A phenylalanine juts from a glycine-rich stretch of helix in our target, the excreted virulence factor EspC (type VII ESX diderm) from Saccharopolyspora shandongensis. Against this largely helical surface we set an 80-residue minibinder, which touches it with two helices.

Target sequence: MDRVSVDSGHIARTAKALRDVAEGMRSSGDQFAGGFQGNGYGNLPESDEATAQTWAVVQAVLDGVRGQADELLKHADALDRQASDYRSAENHAEQAATRLGLGQ

Starting binder: DDDDDDDDRLEKLVKVQIAIAKHRIAFLPELLKKMNEVKKAAKEDPEEWRKKLKELIKLVKTNGAESRDLWNEKMKELEQ

Structure prediction before any mutation:
């Protein structure tokens, strides 16, 4: 299963895995916030402390999730650039071989 | 010495970040389920609601601290 060969295909799959995880993190964060905010328990004055403590939990979780998602996307962008560079080099080599008549 | 070591380090960093991220988001459905339990308790037993909310906040802080410690440990190993 783990036949790792560093090539443009492996790099692109790793970048895709990062983007899939980052998208999943944002979706899970949105579902979490929506499940809480959509039917909050009200805005009564005597509930202000409980509401503030619960909202602080939501904000802390969302900040952590979004921060990690941003880091994963930055790494995915870097990997996508590497994969694109390798693929461009492969295409240029193929075009050069075709022009030299080695393709047939 | 080799440029392959830098690429290998990047792949290891990415795999660690994915594992930590997956661990963190796996917590969110459980957290939401427990928050819904707190909301239900608040409608039926306000004293139990406050107690359950306090336990929930402690659980979230503990999980966040564990994930941050694991991340820092792995990042320190990679920078060695």
């Amino acid at each position: 299963m783990d036949r790792v060969s560093v090539d443009s295909g492996h790099i692109a799959r790793t970048a895709k895995a990062l983007r899939d995880v980052a998208e999943g993190m944002r979706s899970s964060g949105d579902q979490f916030a929506g499940g809480f905010q959509g039917n909050g328990y009200g805005n009564l004055p005597e509930s202000d402390e409980a509401t503030a403590q619960t909202w602080a939990v939501v904000q802390a979780v969302l900040d952590g999730v979004r921060g990690q998602a941003d880091e994963l996307l930055k790494h995915a962008d870097a990997l996508d650039r590497q994969a694109s560079d390798y693929r461009s080099a492969e295409n240029h080599a193929e075009q050069a071989a075709t022009r030299l008549g080695l393709g047939q | 010495d080799d440029d392959d070591d830098d690429d290998d380090r990047l792949e290891k960093l990415v795999k660690v970040q994915i594992a930590i991220a997956k661990h963190r988001i796996a917590f969110l459905p459980e957290l939401l389920k427990k928050m819904n339990e707190v909301k239900k308790a608040a409608k039926e037993d306000p004293e139990e609601w406050r107690k359950k909310l306090k336990e929930l906040i402690k659980l979230v802080k503990t999980n966040g601290a564990e994930s941050r410690d694991l991340w820092n440990e792995k990042m320190k190993e990679l920078e060695q």

That phenylalanine is the target's Phe32. Every structure and verdict here comes from computation, and no affinity has been measured. Each mutant carries one or more swaps in the binder and is compared with the parent, the best design so far.

## Positions 17 and 28

Problem: The binder's Gln17 rests on the target's Leu72 and hydrogen-bonds to its His75, while binder Leu28 lies against target Ser28. Is Q17T+L28Y a neutral change?

Solution: No, it is predicted to be detrimental, and we keep the parent. The mutant cannot be placed reliably on the target. Threonine may be too short or tyrosine too bulky, but we cannot separate the two.

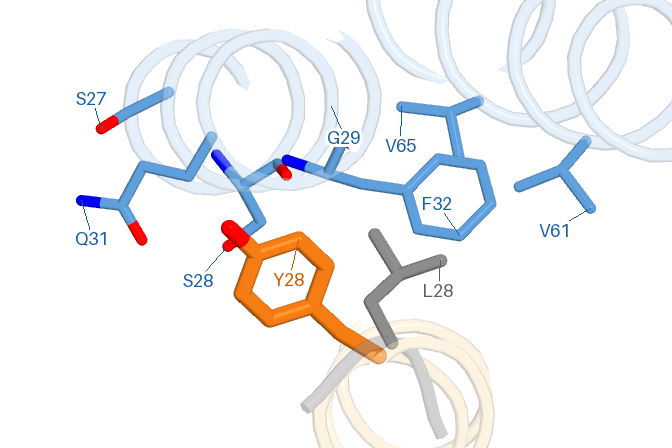
L28Y, overlaid on the parent's pose near target Ser28, Phe32 and Val65, with the old side chain gray, the new one orange and target residues blue. Dashes in these pictures mark polar contacts in a single prediction; the discussion ignores those that don't recur across predictions.

## Position 21

Problem: Binder Ala21 sits against target Met25. Should we worry that A21N might wreck binding?

Solution: Yes, binding is predicted to worsen, and the parent stays. No dependable pose emerges. Asparagine is larger and more polar than alanine, and probably fits poorly against the methionine.

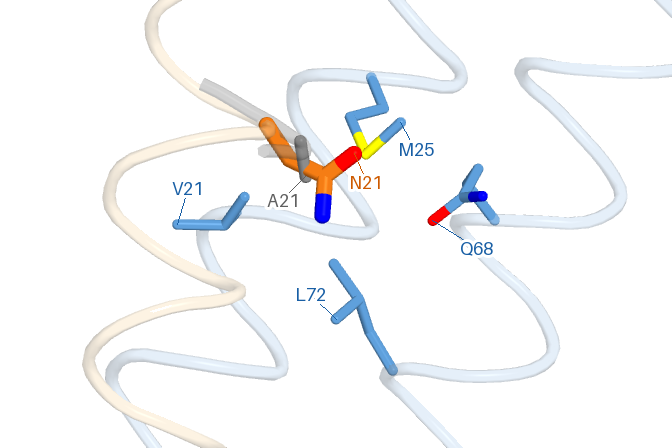
A21N beside target Val21, Met25, Gln68 and Leu72.

## Position 28

Problem: Binder Leu28 touches target Ser28. Does L28I loosen the binder's hold?

Solution: Yes, the predicted hold is reduced, so we discard the swap. Again the pose is uncertain. Isoleucine matches leucine in size but branches next to the backbone, which suggests that shape matters here.

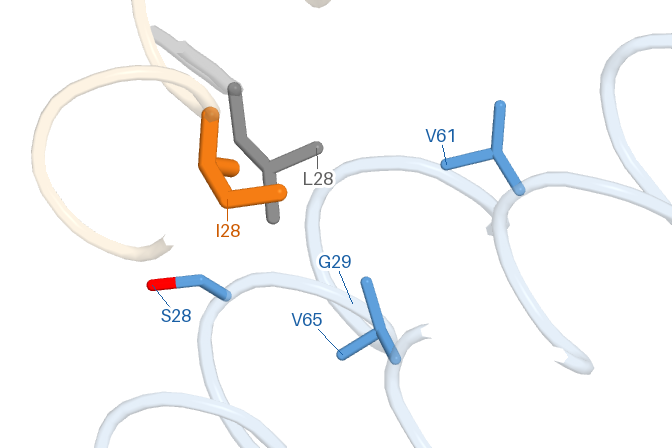
L28I near target Ser28, Gly29, Val61 and Val65.

## Position 7

Problem: Binder Asp7 only grazes target Gln82 and Tyr86. Would you expect D7S to help the binder engage?

Solution: Yes, it is predicted to help, and this mutant becomes the parent. Ser7 settles against target Val6, and binder Leu32 reaches target Phe36, although the hydrogen bond from binder Glu11 to target His10 drops out. A small, uncharged side chain plausibly suits a valine neighbor better than a carboxylate does.

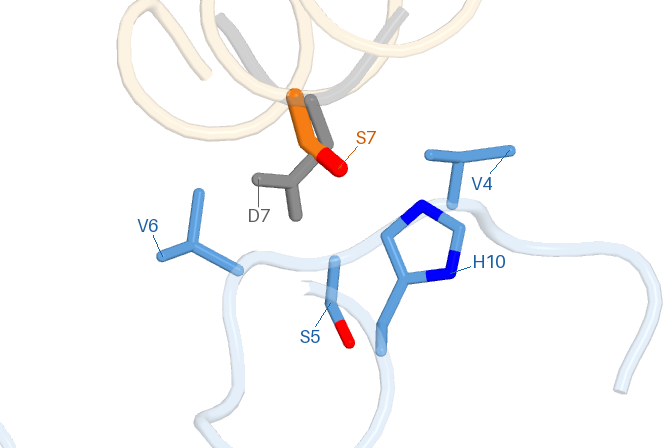
D7S near target Val4, Val6 and His10, with the old binder overlaid on the new pose.

## Position 10

Problem: Binder Leu10 leans on target Leu79. Does L10Q leave binding as it is?

Solution: No, it is computed to be beneficial, and we carry it forward. Gln10 keeps the Leu79 contact and adds a hydrogen bond to target Gln82, while binder Glu11 regains its bond to target His10. Glutamine may suit this spot because its stem can pack while its amide finds a polar partner.

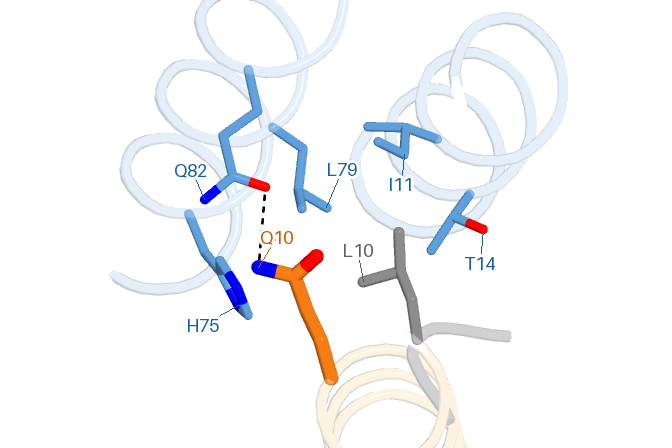
L10Q with target His75, Leu79 and Gln82.

## Position 8

Problem: Binder Asp8 has no lasting contact with the target. Is there reason to fear D8E?

Solution: No, it seems to leave predicted binding alone, and the parent stays. Glu8 keeps the charge and likewise finds no partner. Far away, the salt bridge from binder Arg50 to target Glu49 disappears without evident cost.

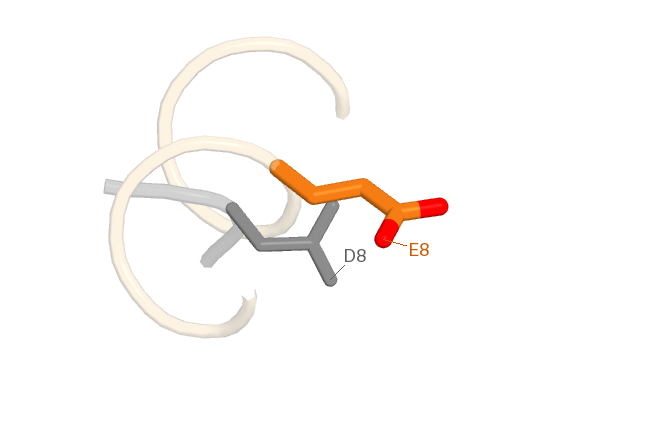
D8E, with no target residue close enough to draw.

## Positions 17 and 39

Problem: Binder Gln17 touches target Leu72 and hydrogen-bonds to His75; binder Lys39 lies against target Phe36, Gly40 and Tyr41. Does Q17K+K39G weaken the hold?

Solution: No, the modelled hold becomes firmer, and both swaps enter the parent. Lys17 keeps the hydrogen bond and lies along both Leu72 and His75, whereas Gly39 only brushes Tyr41. Lysine's long stem and charged tip look well suited to this patch, but neither swap can claim the gain alone.

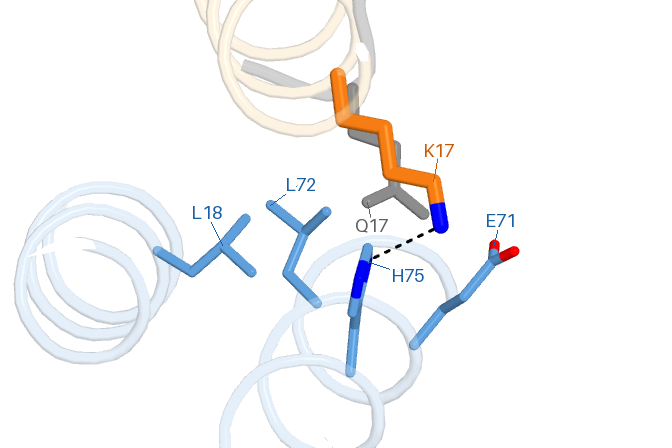
Q17K among target Leu18, Glu71, Leu72 and His75.

## Positions 18 and 50

Problem: Binder Ile18 packs against target Ala17 and Val21, and binder Arg50 forms a salt bridge with target Glu49. Would you expect I18V+R50V to aid engagement?

Solution: No, it is predicted to hinder engagement severely, and we keep the parent. No credible pose remains. One swap trims a hydrophobic contact and the other removes a charge, so either or both could be responsible.

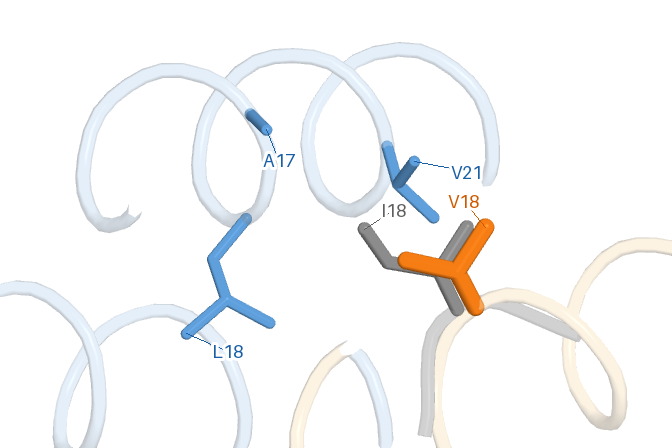
I18V, overlaid on the parent's pose beside target Ala17, Leu18 and Val21.

## Positions 3 and 5

Problem: Binder Asp3 and Asp5 make no consistent contact with the target. Is D3T+D5G neutral as far as binding goes?

Solution: Yes, it is predicted to be about neutral, so the parent stands. Neither new residue engages the target, which probably explains why shedding these charges matters so little.

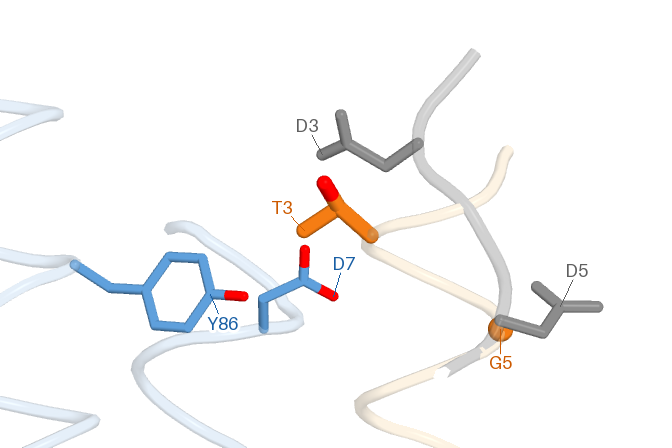
D3T+D5G with target Asp7 and Tyr86, the old binder overlaid on the new pose.

## Position 46

Problem: Pro46, in the binder's second helix, touches target Glu46. Should P46H worry us?

Solution: Yes, predicted binding worsens, and we leave the swap behind. His46 still touches the glutamate, and the binder even gains packing elsewhere, so the contacts do not explain the loss. Proline's rigidity may help set the start of this helix.

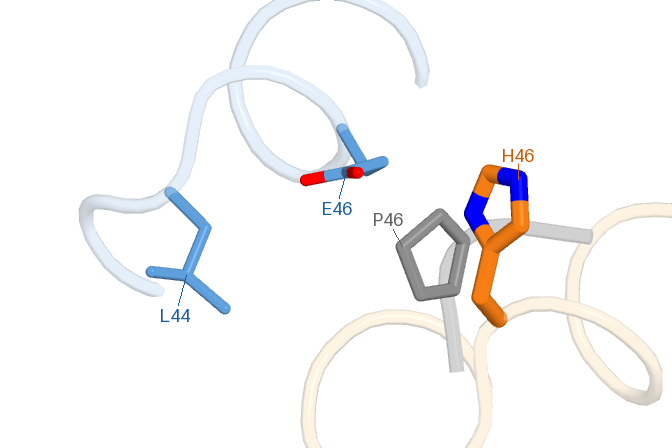
P46H next to target Leu44 and Glu46.

## Positions 21 and 38

Problem: Binder Ala21 meets target Met25, and binder Val38 skims target Tyr41 and Thr54. Does A21V+V38W reduce the binder's grip?

Solution: Yes, the computed grip is reduced, and the parent stays. Val21 spreads its contacts to target Val21, Gln68 and Leu72, while Trp38 finds no stable partner. Binder Leu31 and Met35 lose target Val61 and Val58, respectively. Added bulk at either site may nudge the helices apart.

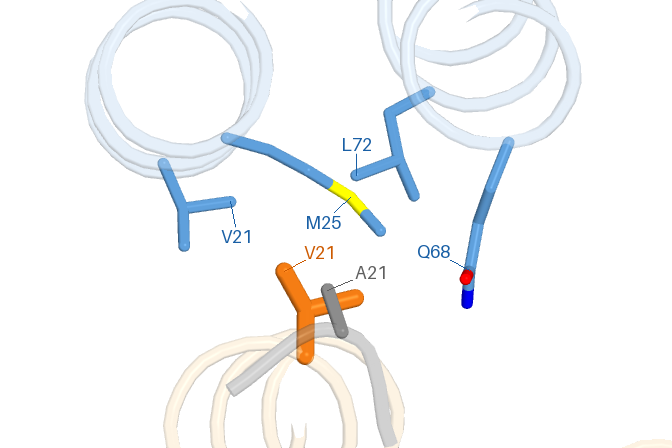
A21V among target Val21, Met25, Gln68 and Leu72.

## Position 21 again

Problem: Binder Ala21 still rests on target Met25. Would you expect A21E to help?

Solution: No, the prediction is that it hinders engagement, so alanine stays. Glu21 reaches target Gln68 and Leu72 as well as Met25, but forms no hydrogen bond or salt bridge. Asparagine, glutamate and valine (the last with a companion swap) all fare worse, suggesting a space best filled by something small.

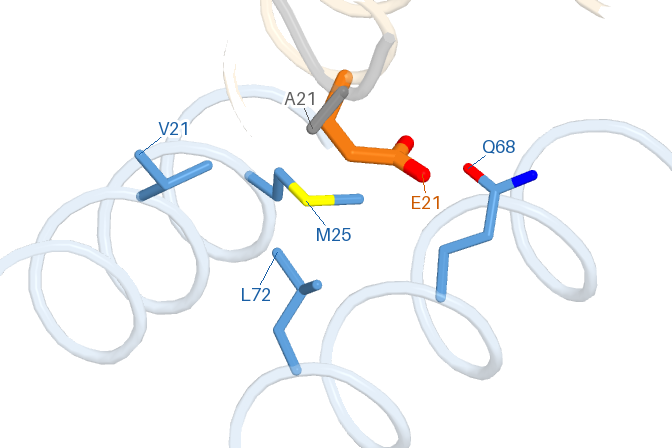
A21E facing target Val21, Met25, Gln68 and Leu72.

## Position 18

Problem: Binder Ile18 lies against target Ala17 and Val21. Is I18L a neutral swap?

Solution: No, it is modelled as detrimental, and we keep isoleucine. The new leucine retains both contacts and adds target Leu18, but binder Ile25 loses target Ser28. Different branching may shift how the helix sits, so touching more neighbors need not mean a better fit.

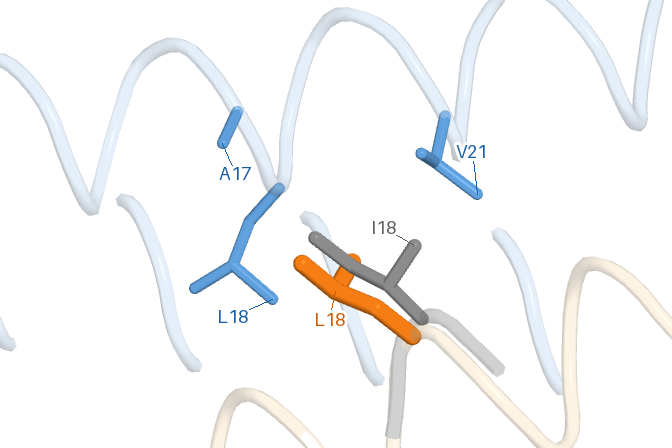
I18L against target Ala17, Leu18 and Val21.

## Position 31

Problem: Binder Leu31 nestles against target Phe32 and Val61. Might L31M spoil binding?

Solution: No, it is predicted to enhance it, and we have a new parent. Met31 keeps the same partners; elsewhere, binder Ile57 gains target Val57 and binder Leu32 loses target Phe36. Flexible, unbranched methionine may mold itself better to the aromatic ring.

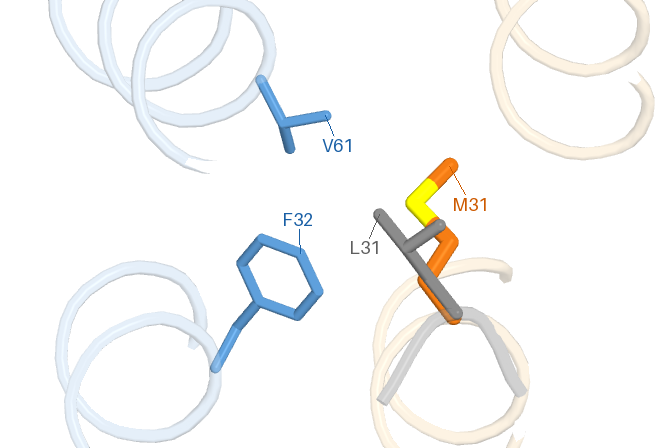
L31M against target Phe32 and Val61.

## Position 50

Problem: Binder Arg50 pairs its charge with target Glu49. Does R50I reduce how well the binder holds on?

Solution: Yes, the predicted hold falls sharply, and the parent stays. As with the mutant carrying valine here, no trustworthy pose is found, and this time position 50 alone is responsible. Losing the charge is a likely cause. Yet the salt bridge lapsed harmlessly in D8E, so arginine's length or its comfort in a helix may also count.

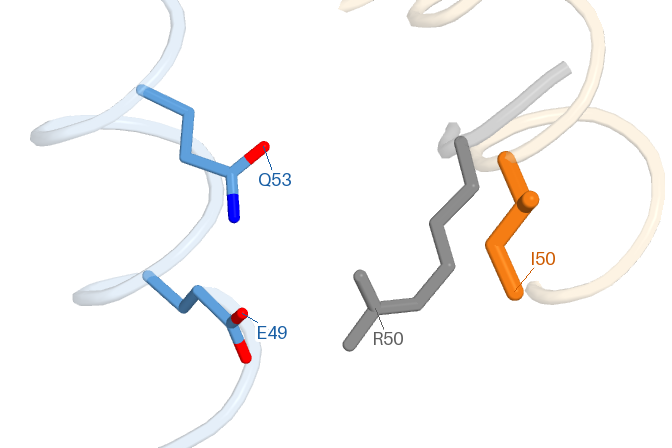
R50I, overlaid on the parent's pose near target Glu49 and Gln53.

## Positions 13 and 56

Problem: Binder Leu13 touches target His75, and binder Leu56 touches target Val57. Would you expect L13A+L56Q to improve engagement?

Solution: No, predicted engagement suffers badly, and both leucines stay. Neither Ala13 nor Gln56 keeps a regular contact, and new packing by binder Leu32 and Met35 does not compensate. Lost hydrophobic cover is the likely cost, though we cannot divide it between the swaps.

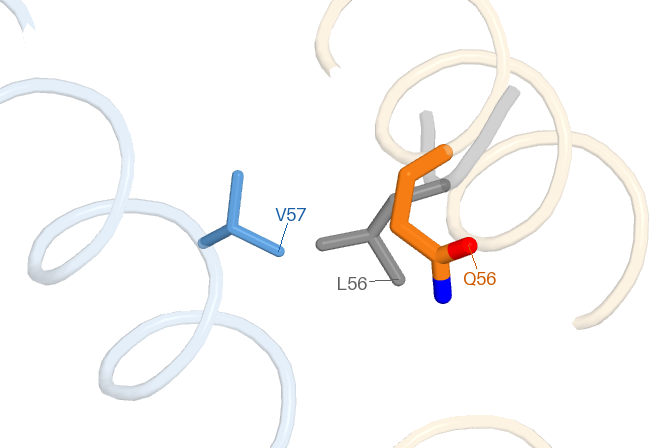
L56Q beside target Val57.

## Position 11

Problem: Binder Glu11 hydrogen-bonds to target His10. Is E11V neutral for binding?

Solution: Yes, it is computed to be roughly neutral, and the parent is unchanged. Val11 packs against the histidine instead. Either the hydrogen bond is worth little or the packing makes up for it.

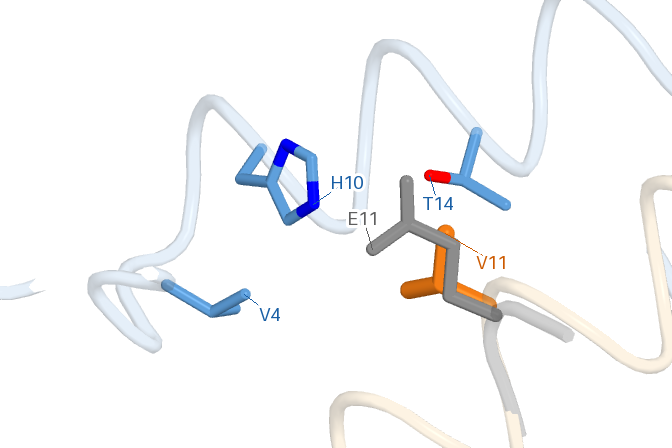
E11V near target Val4, His10 and Thr14.

## Position 17

Problem: In the current parent, binder Lys17 lies along target Leu72 and His75, hydrogen-bonds to His75 and forms a salt bridge with target Glu71. Should we be uneasy about K17L?

Solution: Yes, binding is expected to worsen, so lysine remains. Leu17 preserves the packing but loses the hydrogen bond and the salt bridge, which suggests that the polar tip earns its place.

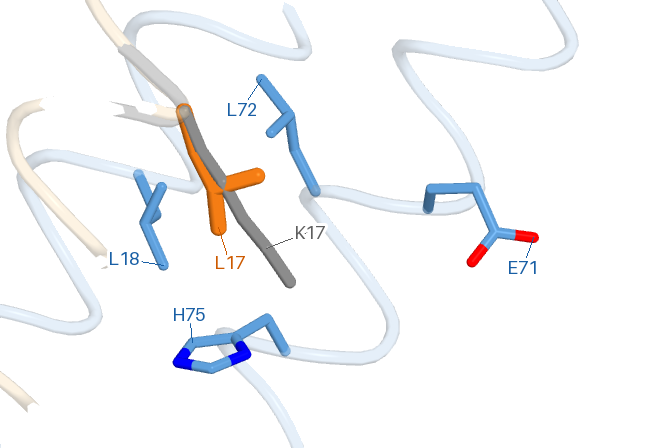
K17L with target Glu71, Leu72 and His75.

## Position 8 again

Problem: Binder Asp8 still has no regular partner on the target. Does D8E weaken the hold of this later parent?

Solution: No, the predicted hold is essentially unaffected, and we keep aspartate. Glu8 again stays clear of the target.

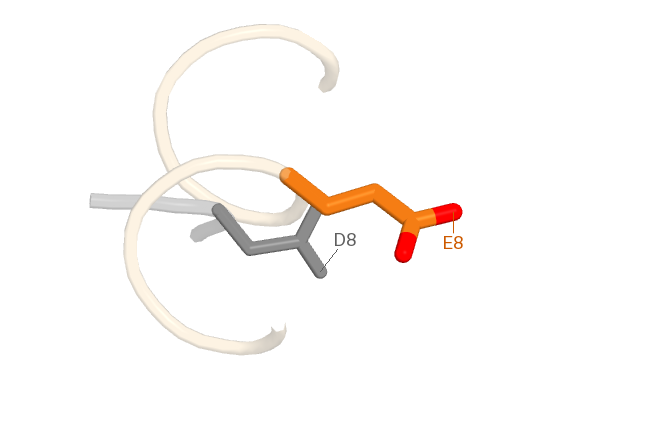
D8E in the later parent, with no target residue near enough to show.

## What the target asks for

The best design is the start plus D7S+L10Q+Q17K+K39G+L31M. It is predicted to bind far better than the start, and its interface is modelled with confidence.

Final binder: DDDDDDSDRQEKLVKVKIAIAKHRIAFLPEMLKKMNEVGKAAKEDPEEWRKKLKELIKLVKTNGAESRDLWNEKMKELEQ

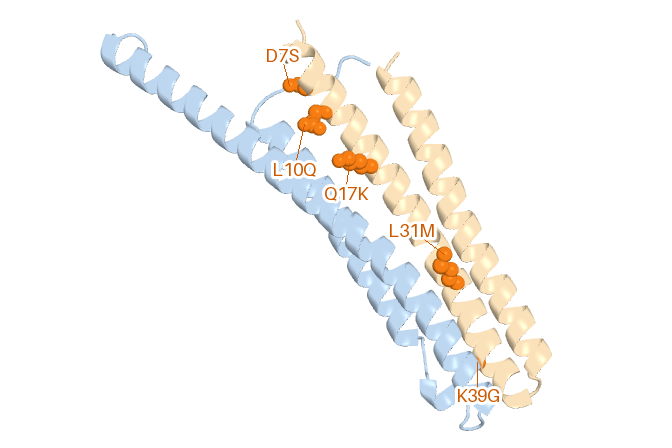
The whole final complex, with the target pale blue, the binder pale orange and the side chains that differ from the start as orange spheres.

The predictions favor a closely fitted hydrophobic stripe on the binder's first helix: Ile18 against target Ala17 and Val21, a small Ala21 against target Met25, and Leu28 and Met31 around target Phe32. Binder Leu13 and Leu56, covering target His75 and Val57, appear worth keeping, though they were tested only together.

Around that stripe, the predictions favor long, positively charged side chains facing the target's acids: binder Lys17 at Glu71 and binder Arg50 at Glu49. They also prefer serine at binder position 7, proline at 46 and glutamine at 10, although that glutamine's hydrogen bond comes and goes. Binder positions 3, 5, 8 and 11 tolerate the swaps tried.

What they discourage is enlarging binder position 21, exchanging leucine and isoleucine at 18 or 28, and putting hydrophobic side chains in place of the charges at 17 and 50.